Notebook: an antibody Fv against a Flavobacteriales rhodanese domain

The target is a rhodanese domain-containing protein from Flavobacteriales, and the sequence shown may be one domain of a longer protein. Rhodanese domains are best known for sulfur transfer chemistry. No laboratory affinity measurement stands behind anything below: the structures and the outcomes alike are computed predictions.

Target sequence: MKTICPKECKLKMQDNPSLKVVDIREAFEYEFCNLGNVHIPMQDFLDNVDSLDKTKTYVLMCKSGNRASALANLLICEKGLNNILVMEGGIMGWKEKNDPSLNIE

The binder is an antibody Fv, a heavy and a light variable domain. Residues are numbered sequentially along each chain as shown, not by an antibody numbering scheme.

Starting design: VH: EVQLQESGPGLVKPSETLSLTCTVSGFKGSIRGMSWVRQPPGKGLEWLGVMYGIGRTDYNSVFKSRLTISKDNSKNQVSLKLSSVTAADTAVYYCARRRQGQNVFAYWGQGTLVTVSS VL: DIVLTQSPDSLAVSLGERATINCRASESTRDIGLPDEHWFQQKPGQPPKLLIYRGSKRASGIPDRFSGSGSRTDFTLTISSLQAEDVAVYYCHQWDNNPYTFGGGTKVEIK

Predicted complex (target, then binder):
Amino acid sequence: MKTICPKECKLKMQDNPSLKVVDIREAFEYEFCNLGNVHIPMQDFLDNVDSLDKTKTYVLMCKSGNRASALANLLICEKGLNNILVMEGGIMGWKEKNDPSLNIE
Amino acid sequence: EVQLQESGPGLVKPSETLSLTCTVSGFKGSIRGMSWVRQPPGKGLEWLGVMYGIGRTDYNSVFKSRLTISKDNSKNQVSLKLSSVTAADTAVYYCARRRQGQNVFAYWGQGTLVTVSS
Amino acid sequence: DIVLTQSPDSLAVSLGERATINCRASESTRDIGLPDEHWFQQKPGQPPKLLIYRGSKRASGIPDRFSGSGSRTDFTLTISSLQAEDVAVYYCHQWDNNPYTFGGGTKVEIK
């Protein structure tokens, strides 16, 4: 399982259209605060992983990184995927490194 | 059960600001994502924008320069302001929000007709 | 902007017959292949009512004569046996790319 820090992720998003950040949190979390990323709750992502575009890199973002790490490990172990990254610290890590003004419930 | 109700003046003069309020009931806690959608008479639906719990908004780019969505948590209200209105802004205005388990617009208000006329 | 083009604009179907409504997105709305297109029914004087979400899942309380299918850019709503209460305008909708758009609507009538 590979990770990416929020600062590096922010820079790569600006210049790399093949890098996709996916917010895998539940709807109530997204509806409170989000970064404008594609929102695919964890179970929906897992259920549809066979349709994943292998030419893209997907950065999974949850609240703290724990759910994203669990999902990434499952995808690597069961599907052999190599195009999955986990955002270190999730949206909390993004707040810390990129935008301290965020309020995350 | 969550209920949504739009309110505001039914008639607005051209060039003025249209102002509507959506009151949320049957829910405790902070207001979370709320969208405004409108429908001109005899025409289809147009999404205007959404406000999230923290107050961040996403607006339809067509309306962005004229549109403000805000909230008042103490009154459980989300408000819509559309400035510099014309006859083209005559429509039924709805507030709508997503249901947690389905993540899609399952809760809609009844809508309120706003007519822009001299 | 993702444009959703519905066809036909109107459809007259005999009671008990099949009604088929198409929606085409100008580009794919998702990279992972899960359709995030939804179908709404709207009767005169009423707000839209959710029928189908994420391409194929029926909303609570929706009869099984309503079904959705499709992927990427092409989506279909099917009413397998039209009933009188199904006379309405039907809209497809996407919630993945701002602006979140609706199709132009398809009016379904009894022939």

The site centers on target residues 27 to 41, a short helix (A27, F28, Y30, E31, F32) running into a loop (C33 to P41). Around it lie K20, D44, N48, the L52 to K56 loop, Y58, N103 and E105. It mixes greasy surface with acidic side chains, notably E31, D44 and E105. In the starting model the heavy chain covers the helix. Its R32 pairs with target E105 and its R98 with target E31, while G33, G53 and I54 make backbone hydrogen bonds to target E31 and F32. The light chain covers the far side: its I32 and L34 rest near target I40, D44, N48 and L52, and its R54 pairs with target D44.

Each variant below is made from the working design, the best-ranked one so far, and is compared with it.

1. The mutation is R to L at position 32 of the heavy chain, in CDR-H1. The variant ranks worse in computed binding, and the working design stays as it is. Heavy R32 does several jobs in the model: a salt bridge to target E105, a side-chain hydrogen bond to the backbone of target F28, and contact with target F28, E31 and F32. Leucine has no charge and cannot hydrogen bond through its side chain, which probably accounts for the drop. The model finds no reliable placement for the new residue.

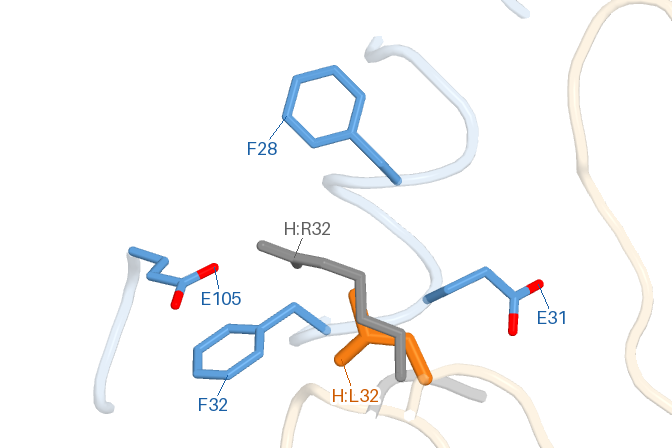
Close-up of R to L at heavy position 32, laid onto the earlier design's pose, with the old side chain in gray, the new one in orange and target F28, E31, F32 and E105 in blue. The close-ups each come from a single predicted structure, whose polar contacts are dashed; the description keeps to bonds found in a majority of the models.

2. The next mutation is Y to S at position 52 of the heavy chain, in CDR-H2. Computed binding goes down, so the mutation is dropped. Heavy Y52 lies against target Y30 and E31 on the helix. Serine is small and lacks the aromatic ring, so the likely loss is contact surface, though its own position is not modelled with confidence.

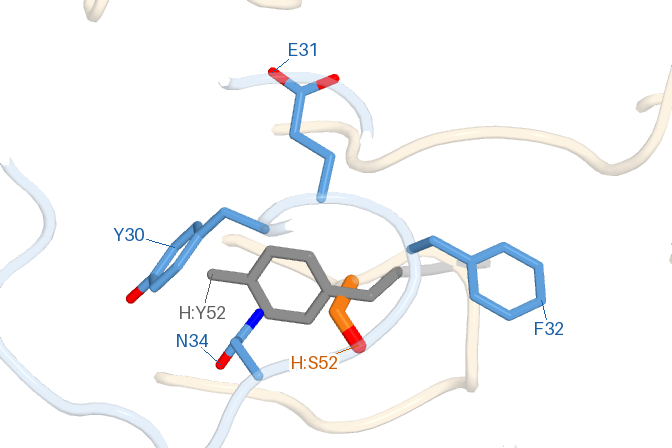
Close-up of Y to S at heavy position 52, with target Y30, E31, F32 and N34.

3. Three light-chain mutations come together: G to V at position 33 and D to F at position 36, both in CDR-L1, and D to Y at position 96 in CDR-L3. This variant scores above the starting design and becomes the working design. Before the change, light D36 has no steady partner, and G33 and D96 make only slight contact with target S51 and V38. Afterwards light F36 rests on target D44, and Y96 reaches target I40 and D44, with hydrogen bonds to D44 and to the backbone of H39. V33 adds only light touches to target I40 and N48. The whole pose shifts, and light I32 and L34 give up contacts with target F45 and N48. Removing two acids close to target D44 may help, but the three mutations are not separated.

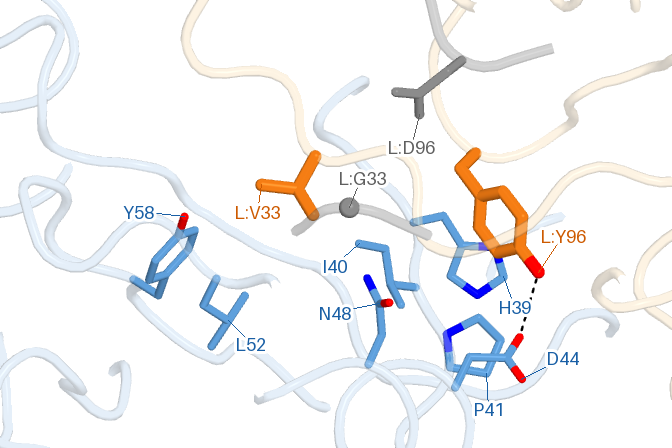
Close-up of D to Y at light position 96 and G to V at light position 33, with target H39, I40, P41, D44, N48, L52 and Y58.

4. Here the mutation is N to K at position 103 of the heavy chain, in CDR-H3. It is computed to be strongly unfavorable, ranking far worse, and is not kept. Heavy N103 makes only light contact with target A27, P41 and D44. A lysine might be expected to welcome the acid at D44, yet the model cannot place it reliably. The contacts do not explain so large a fall; a long charged chain may simply be hard to fit here.

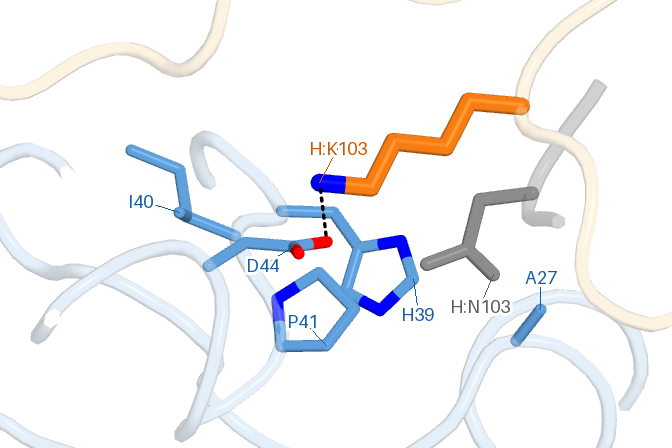
Close-up of N to K at heavy position 103, with target A27, H39, I40, P41 and D44.

5. Heavy position 52 is changed again, now Y to D. The variant ranks far worse in computed binding, and the working design is unchanged. The tyrosine now touches target Y30, E31 and N34. Aspartate loses the ring and brings a negative charge next to target E31, so repulsion is a reasonable inference, although the new residue has no dependable modelled position.

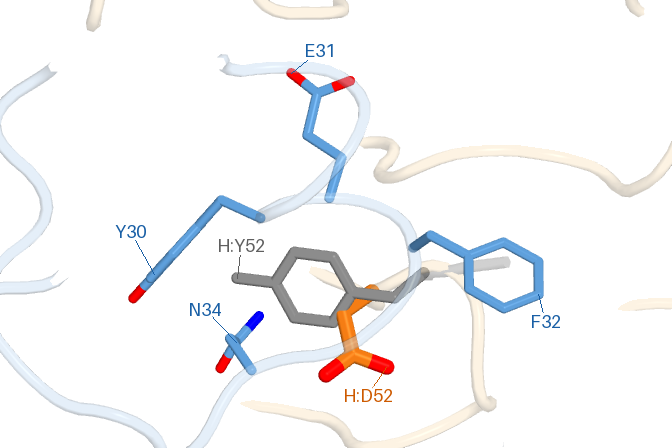
Close-up of Y to D at heavy position 52, with target Y30, E31, F32 and N34.

6. The mutation is I to A at position 54 of the heavy chain, in CDR-H2. Computed binding goes up by a large margin, and the mutation is carried forward. Alanine keeps the backbone hydrogen bonding with target F32 and the contact with target F32 and C33, giving up only the touch on N103. Across the interface, light F36 gains target I40 and light Y96 gains V38, while Y96 loses its contact with I40 and its hydrogen bonds to H39 and D44. Less bulk beside a backbone-paired strand may suit this spot, but the contact changes alone do not account for the size of the gain.

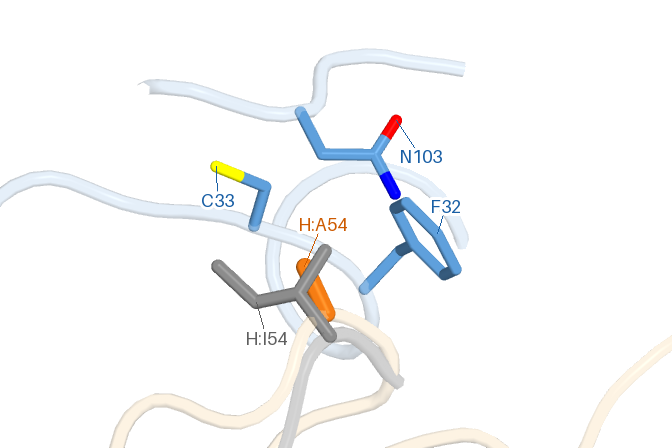
Close-up of I to A at heavy position 54, with target F32, C33 and N103.

7. Two mutations are paired: Q to Y at position 100 of the heavy chain, in CDR-H3, and N to G at position 97 of the light chain, in CDR-L3. The pair ranks better than the working design and replaces it. Heavy Q100 touches target F28 and hydrogen bonds to its backbone. Y100 gives up that bond but lies against both F28 and E31, and an aromatic ring beside a phenylalanine is a plausible benefit. Light residue 97 has no steady target contact before or after, so its share is unknown.

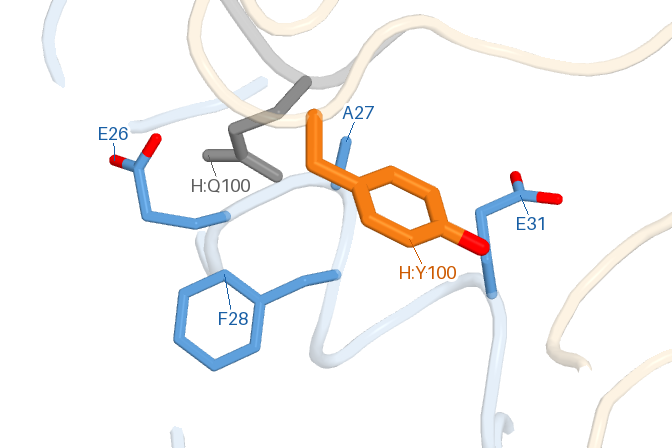
Close-up of Q to Y at heavy position 100, with target E26, A27, F28 and E31.

8. The mutation is I to R at position 31 of the heavy chain, in CDR-H1. Despite the acids nearby, the variant scores below the working design and is set aside. Heavy I31 has no steady target contact, whereas R31 touches target F32 and forms a salt bridge with E105. The neighboring heavy R32, however, loses its hydrogen bond to the F28 backbone and its contacts with E31 and F32. A second positive charge probably disturbs a neighbor that already serves this corner.

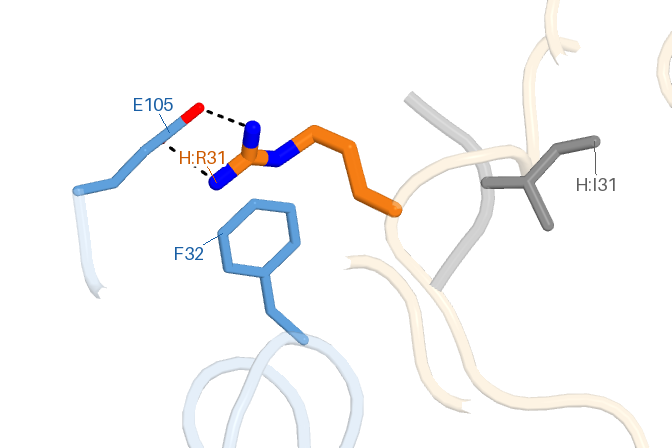
Close-up of I to R at heavy position 31, with target F32 and E105.

9. R to K at position 56 of the heavy chain, in CDR-H2, is combined with T to S at position 29 of the light chain, in CDR-L1. The variant ranks about level with the working design, so neither mutation is adopted. Heavy R56 hydrogen bonds to the side chain and backbone of target N34, while K56 only grazes N34 and G36. Light T29 also loses a backbone hydrogen bond to target K56. These bonds may contribute little, or small effects may cancel; the pair cannot tell.

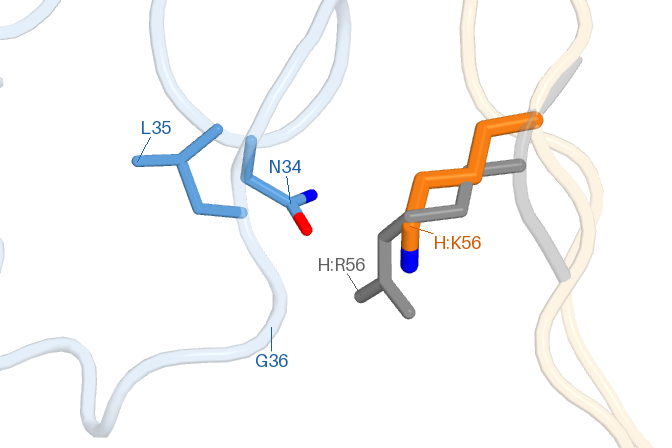
Close-up of R to K at heavy position 56, with target N34, L35 and G36.

10. The mutation is R to S at position 30 of the light chain, in CDR-L1. Computed binding is essentially unchanged, and the working design stands. Light R30 contacts the target only through a backbone hydrogen bond to K20, which the serine variant lacks, while light I32 moves its contact from target K20 to L52. Since the arginine side chain has no listed partner, losing it plausibly costs little.

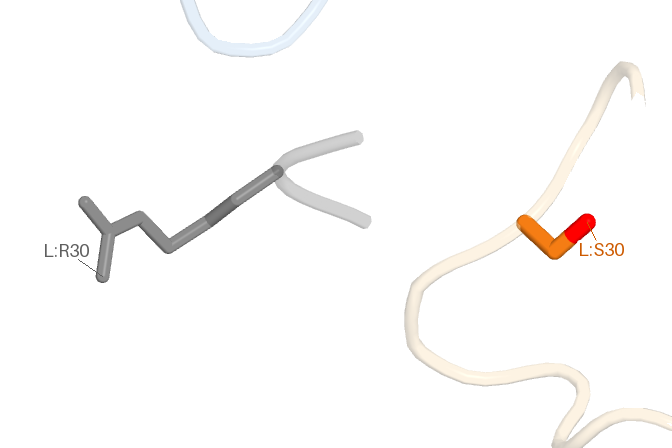
Close-up of R to S at light position 30, where no target residue is close enough to be drawn.

11. Three mutations arrive at once: Y to M at position 52 and G to R at position 53 of the heavy chain, and I to T at position 32 of the light chain. The variant ranks far worse, and none is kept. Heavy M52 leaves target Y30 and E31 for C33 and N34, and R53 loses the backbone hydrogen bonding that G53 has with E31 and F32. Light T32 keeps only faint contacts where I32 rests on K20, V22, V38 and Y58. The pose shifts, and heavy R32 lets go of F28 and F32. A new salt bridge from heavy R56 to target D99 does not make up for this. Blame cannot be divided among the three.

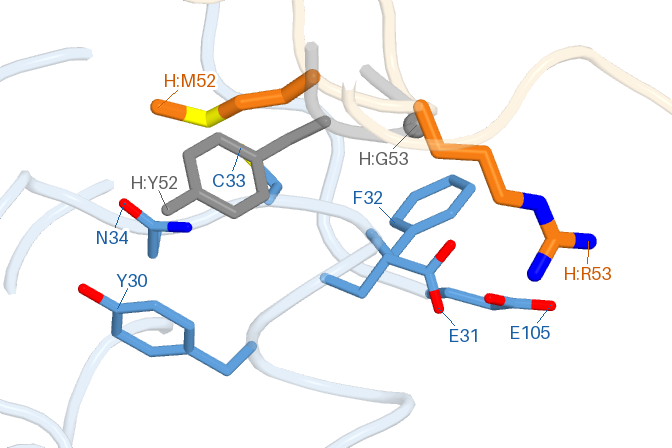
Close-up of Y to M at heavy position 52 and G to R at heavy position 53, with target Y30, E31, F32, C33, N34 and E105.

12. G to A at position 53 of the heavy chain is paired with R to G at position 30 of the light chain. This variant, too, falls far below the working design in computed rank and is discarded. Heavy A53 keeps the backbone hydrogen bonds to target E31 and F32 and even touches F32, and light G30 keeps its backbone bond to K20. Only the contact of light I32 with K20 disappears, so the contacts do not explain the drop. Serine at light position 30 makes little difference, which casts some suspicion on heavy position 53 without proving it.

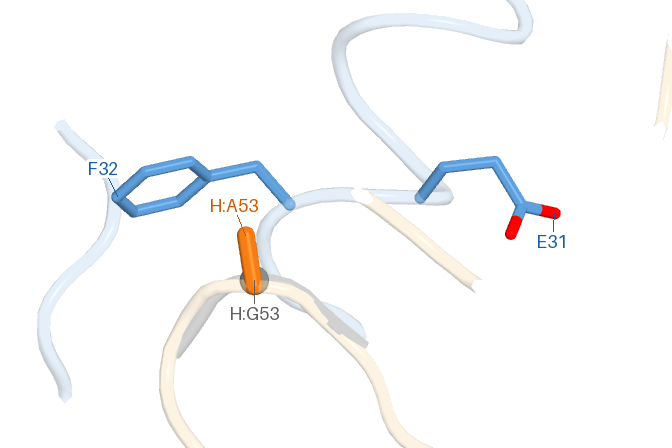
Close-up of G to A at heavy position 53, with target E31 and F32.

13. The mutation is R to K at position 98 of the heavy chain, in CDR-H3. Computed binding goes up, and lysine enters the working design. Heavy R98 has a salt bridge to target E31 and a hydrogen bond to H39; K98 keeps the first and loses the second. Light I32 also loses its contact with K20. Nothing listed is gained, so the improvement is unexplained, but a positive charge facing E31 is evidently preserved.

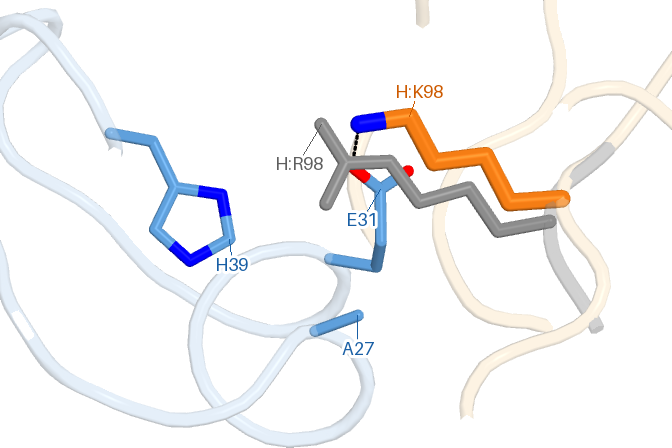
Close-up of R to K at heavy position 98, with target A27, E31 and H39.

14. I to R at heavy position 31 returns, now with L to I at position 34 of the light chain. The variant ranks worse than the working design and is not taken up. Heavy R31 again reaches target F32 and E105, and heavy R32 again loses its bond to the F28 backbone, along with contacts to F28 and E31. Light residue 34 has no steady target contact in either form, so crowding between the two arginines is the likelier cause, though the pair is untangled only by the single mutation.

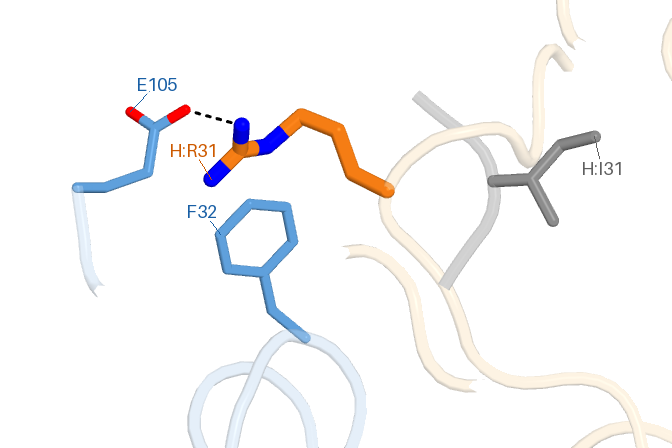
Close-up of I to R at heavy position 31, with target F32 and E105.

15. Three mutations are combined: G to T at position 33 of the heavy chain, and R to T at position 30 and F to W at position 36 of the light chain. The variant is computed to be highly unfavorable, far below the working design, which is retained. Heavy G33 shares backbone hydrogen bonds with target E31, light R30 brushes D53, and light F36 rests on D44 and N48. None of the replacements has a trustworthy modelled position. Added bulk at heavy G33 or light F36 may be to blame, but the variant cannot say which.

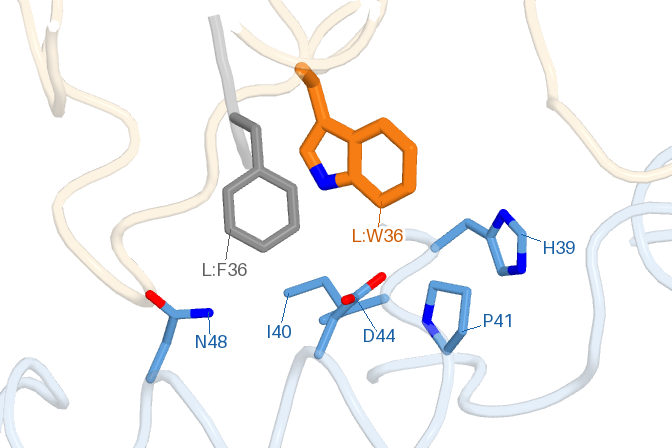
Close-up of F to W at light position 36, with target H39, I40, P41, D44 and N48.

16. G to F at position 53 of the heavy chain is joined by I to K at position 32 of the light chain. Computed binding drops sharply, and both mutations are left out. Heavy F53 keeps the backbone hydrogen bonds to target E31 and F32 and adds contact with F32. Light K32 gives up the contact of I32 with V38 for a slight touch on S51, while light D31 gains a salt bridge to K20. Swapping a greasy side chain for a charged one beside a valine is a likely cost, but the share of each mutation stays open.

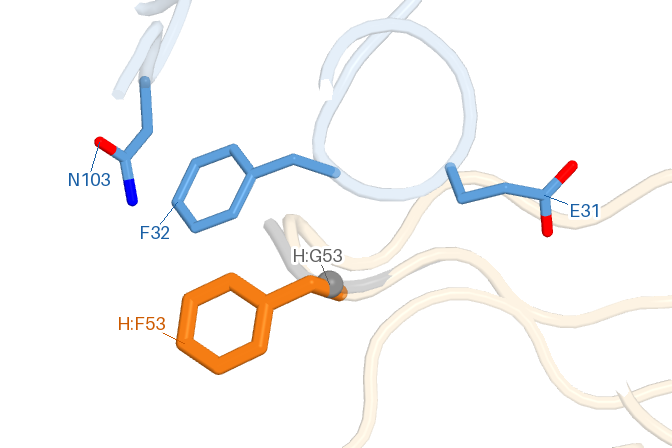
Close-up of G to F at heavy position 53, with target E31, F32 and N103.

17. The mutation is I to R at position 31 of the heavy chain, alone on the current working design. It ranks worse, and the working design is unchanged. R31 touches target F32 and E105, this time without a listed salt bridge, and light D31 gains one with K20. Heavy R32 once more loses its hydrogen bond to the F28 backbone and its contacts with F28 and E31, which fits the inference that the two arginines interfere.

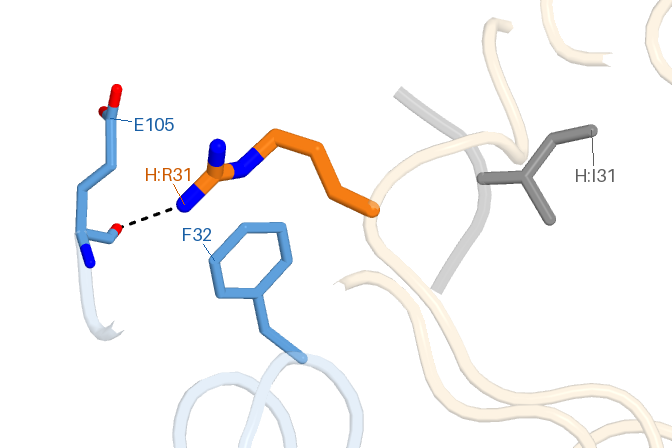
Close-up of I to R at heavy position 31, with target F32 and E105.

The overall best is therefore the variant from paragraph 13. It differs from the start by I54A, Q100Y and R98K in the heavy chain and by G33V, D36F, D96Y and N97G in the light chain, and its computed binding ranks far better than the starting design's.

Final design: VH: EVQLQESGPGLVKPSETLSLTCTVSGFKGSIRGMSWVRQPPGKGLEWLGVMYGAGRTDYNSVFKSRLTISKDNSKNQVSLKLSSVTAADTAVYYCARKRYGQNVFAYWGQGTLVTVSS VL: DIVLTQSPDSLAVSLGERATINCRASESTRDIVLPFEHWFQQKPGQPPKLLIYRGSKRASGIPDRFSGSGSRTDFTLTISSLQAEDVAVYYCHQWYGNPYTFGGGTKVEIK

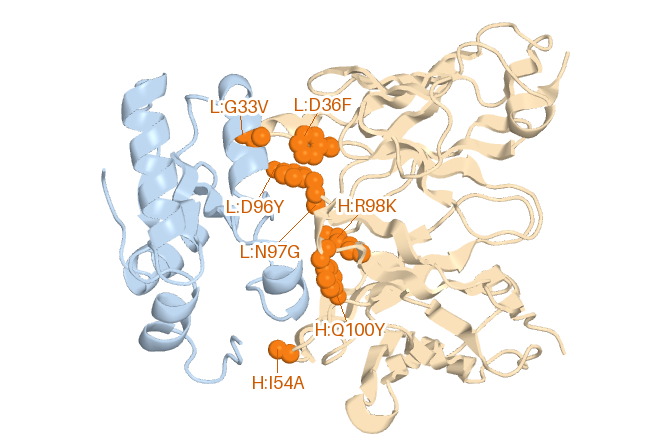
The whole final complex, with the target in pale blue, the binder in pale orange and the side chains that differ from the start as orange spheres.

What this target wants, as far as the predictions favor anything, is a heavy chain that fits closely over the helix at target 27 to 32. At heavy position 32 they favor arginine, which serves target E105 and the F28 backbone together; leucine ranks worse, and so does a second arginine next door at 31 each time it appears. Heavy position 52 calls for tyrosine against target Y30 and E31: serine and aspartate both lose ground alone, and methionine does so in company. Position 54 favors small alanine over isoleucine, and position 98 a positive charge facing E31, with lysine ahead of arginine. Tyrosine at 100 looks useful beside F28, though it was tried only with a light-chain change. Lysine at 103 is best avoided. Glycine is the safer choice at heavy 33 and 53, where every replacement sits in a much worse variant, but always alongside other mutations.

On the light chain, the predictions favor greasy or aromatic side chains facing target V38, I40, D44, N48 and L52: valine at 33, phenylalanine at 36 and tyrosine at 96, credited only as a group. Isoleucine at 32 seems worth keeping, since threonine and lysine appear only in much worse variants, again in mixed company. Light R54 keeps its salt bridge to target D44 and was never varied. Light position 30 tolerates serine, and the heavy R56 contacts with N34 look replaceable. One loose end remains in the final model, where light D31 lies close to target D53, two like charges whose cost is untested.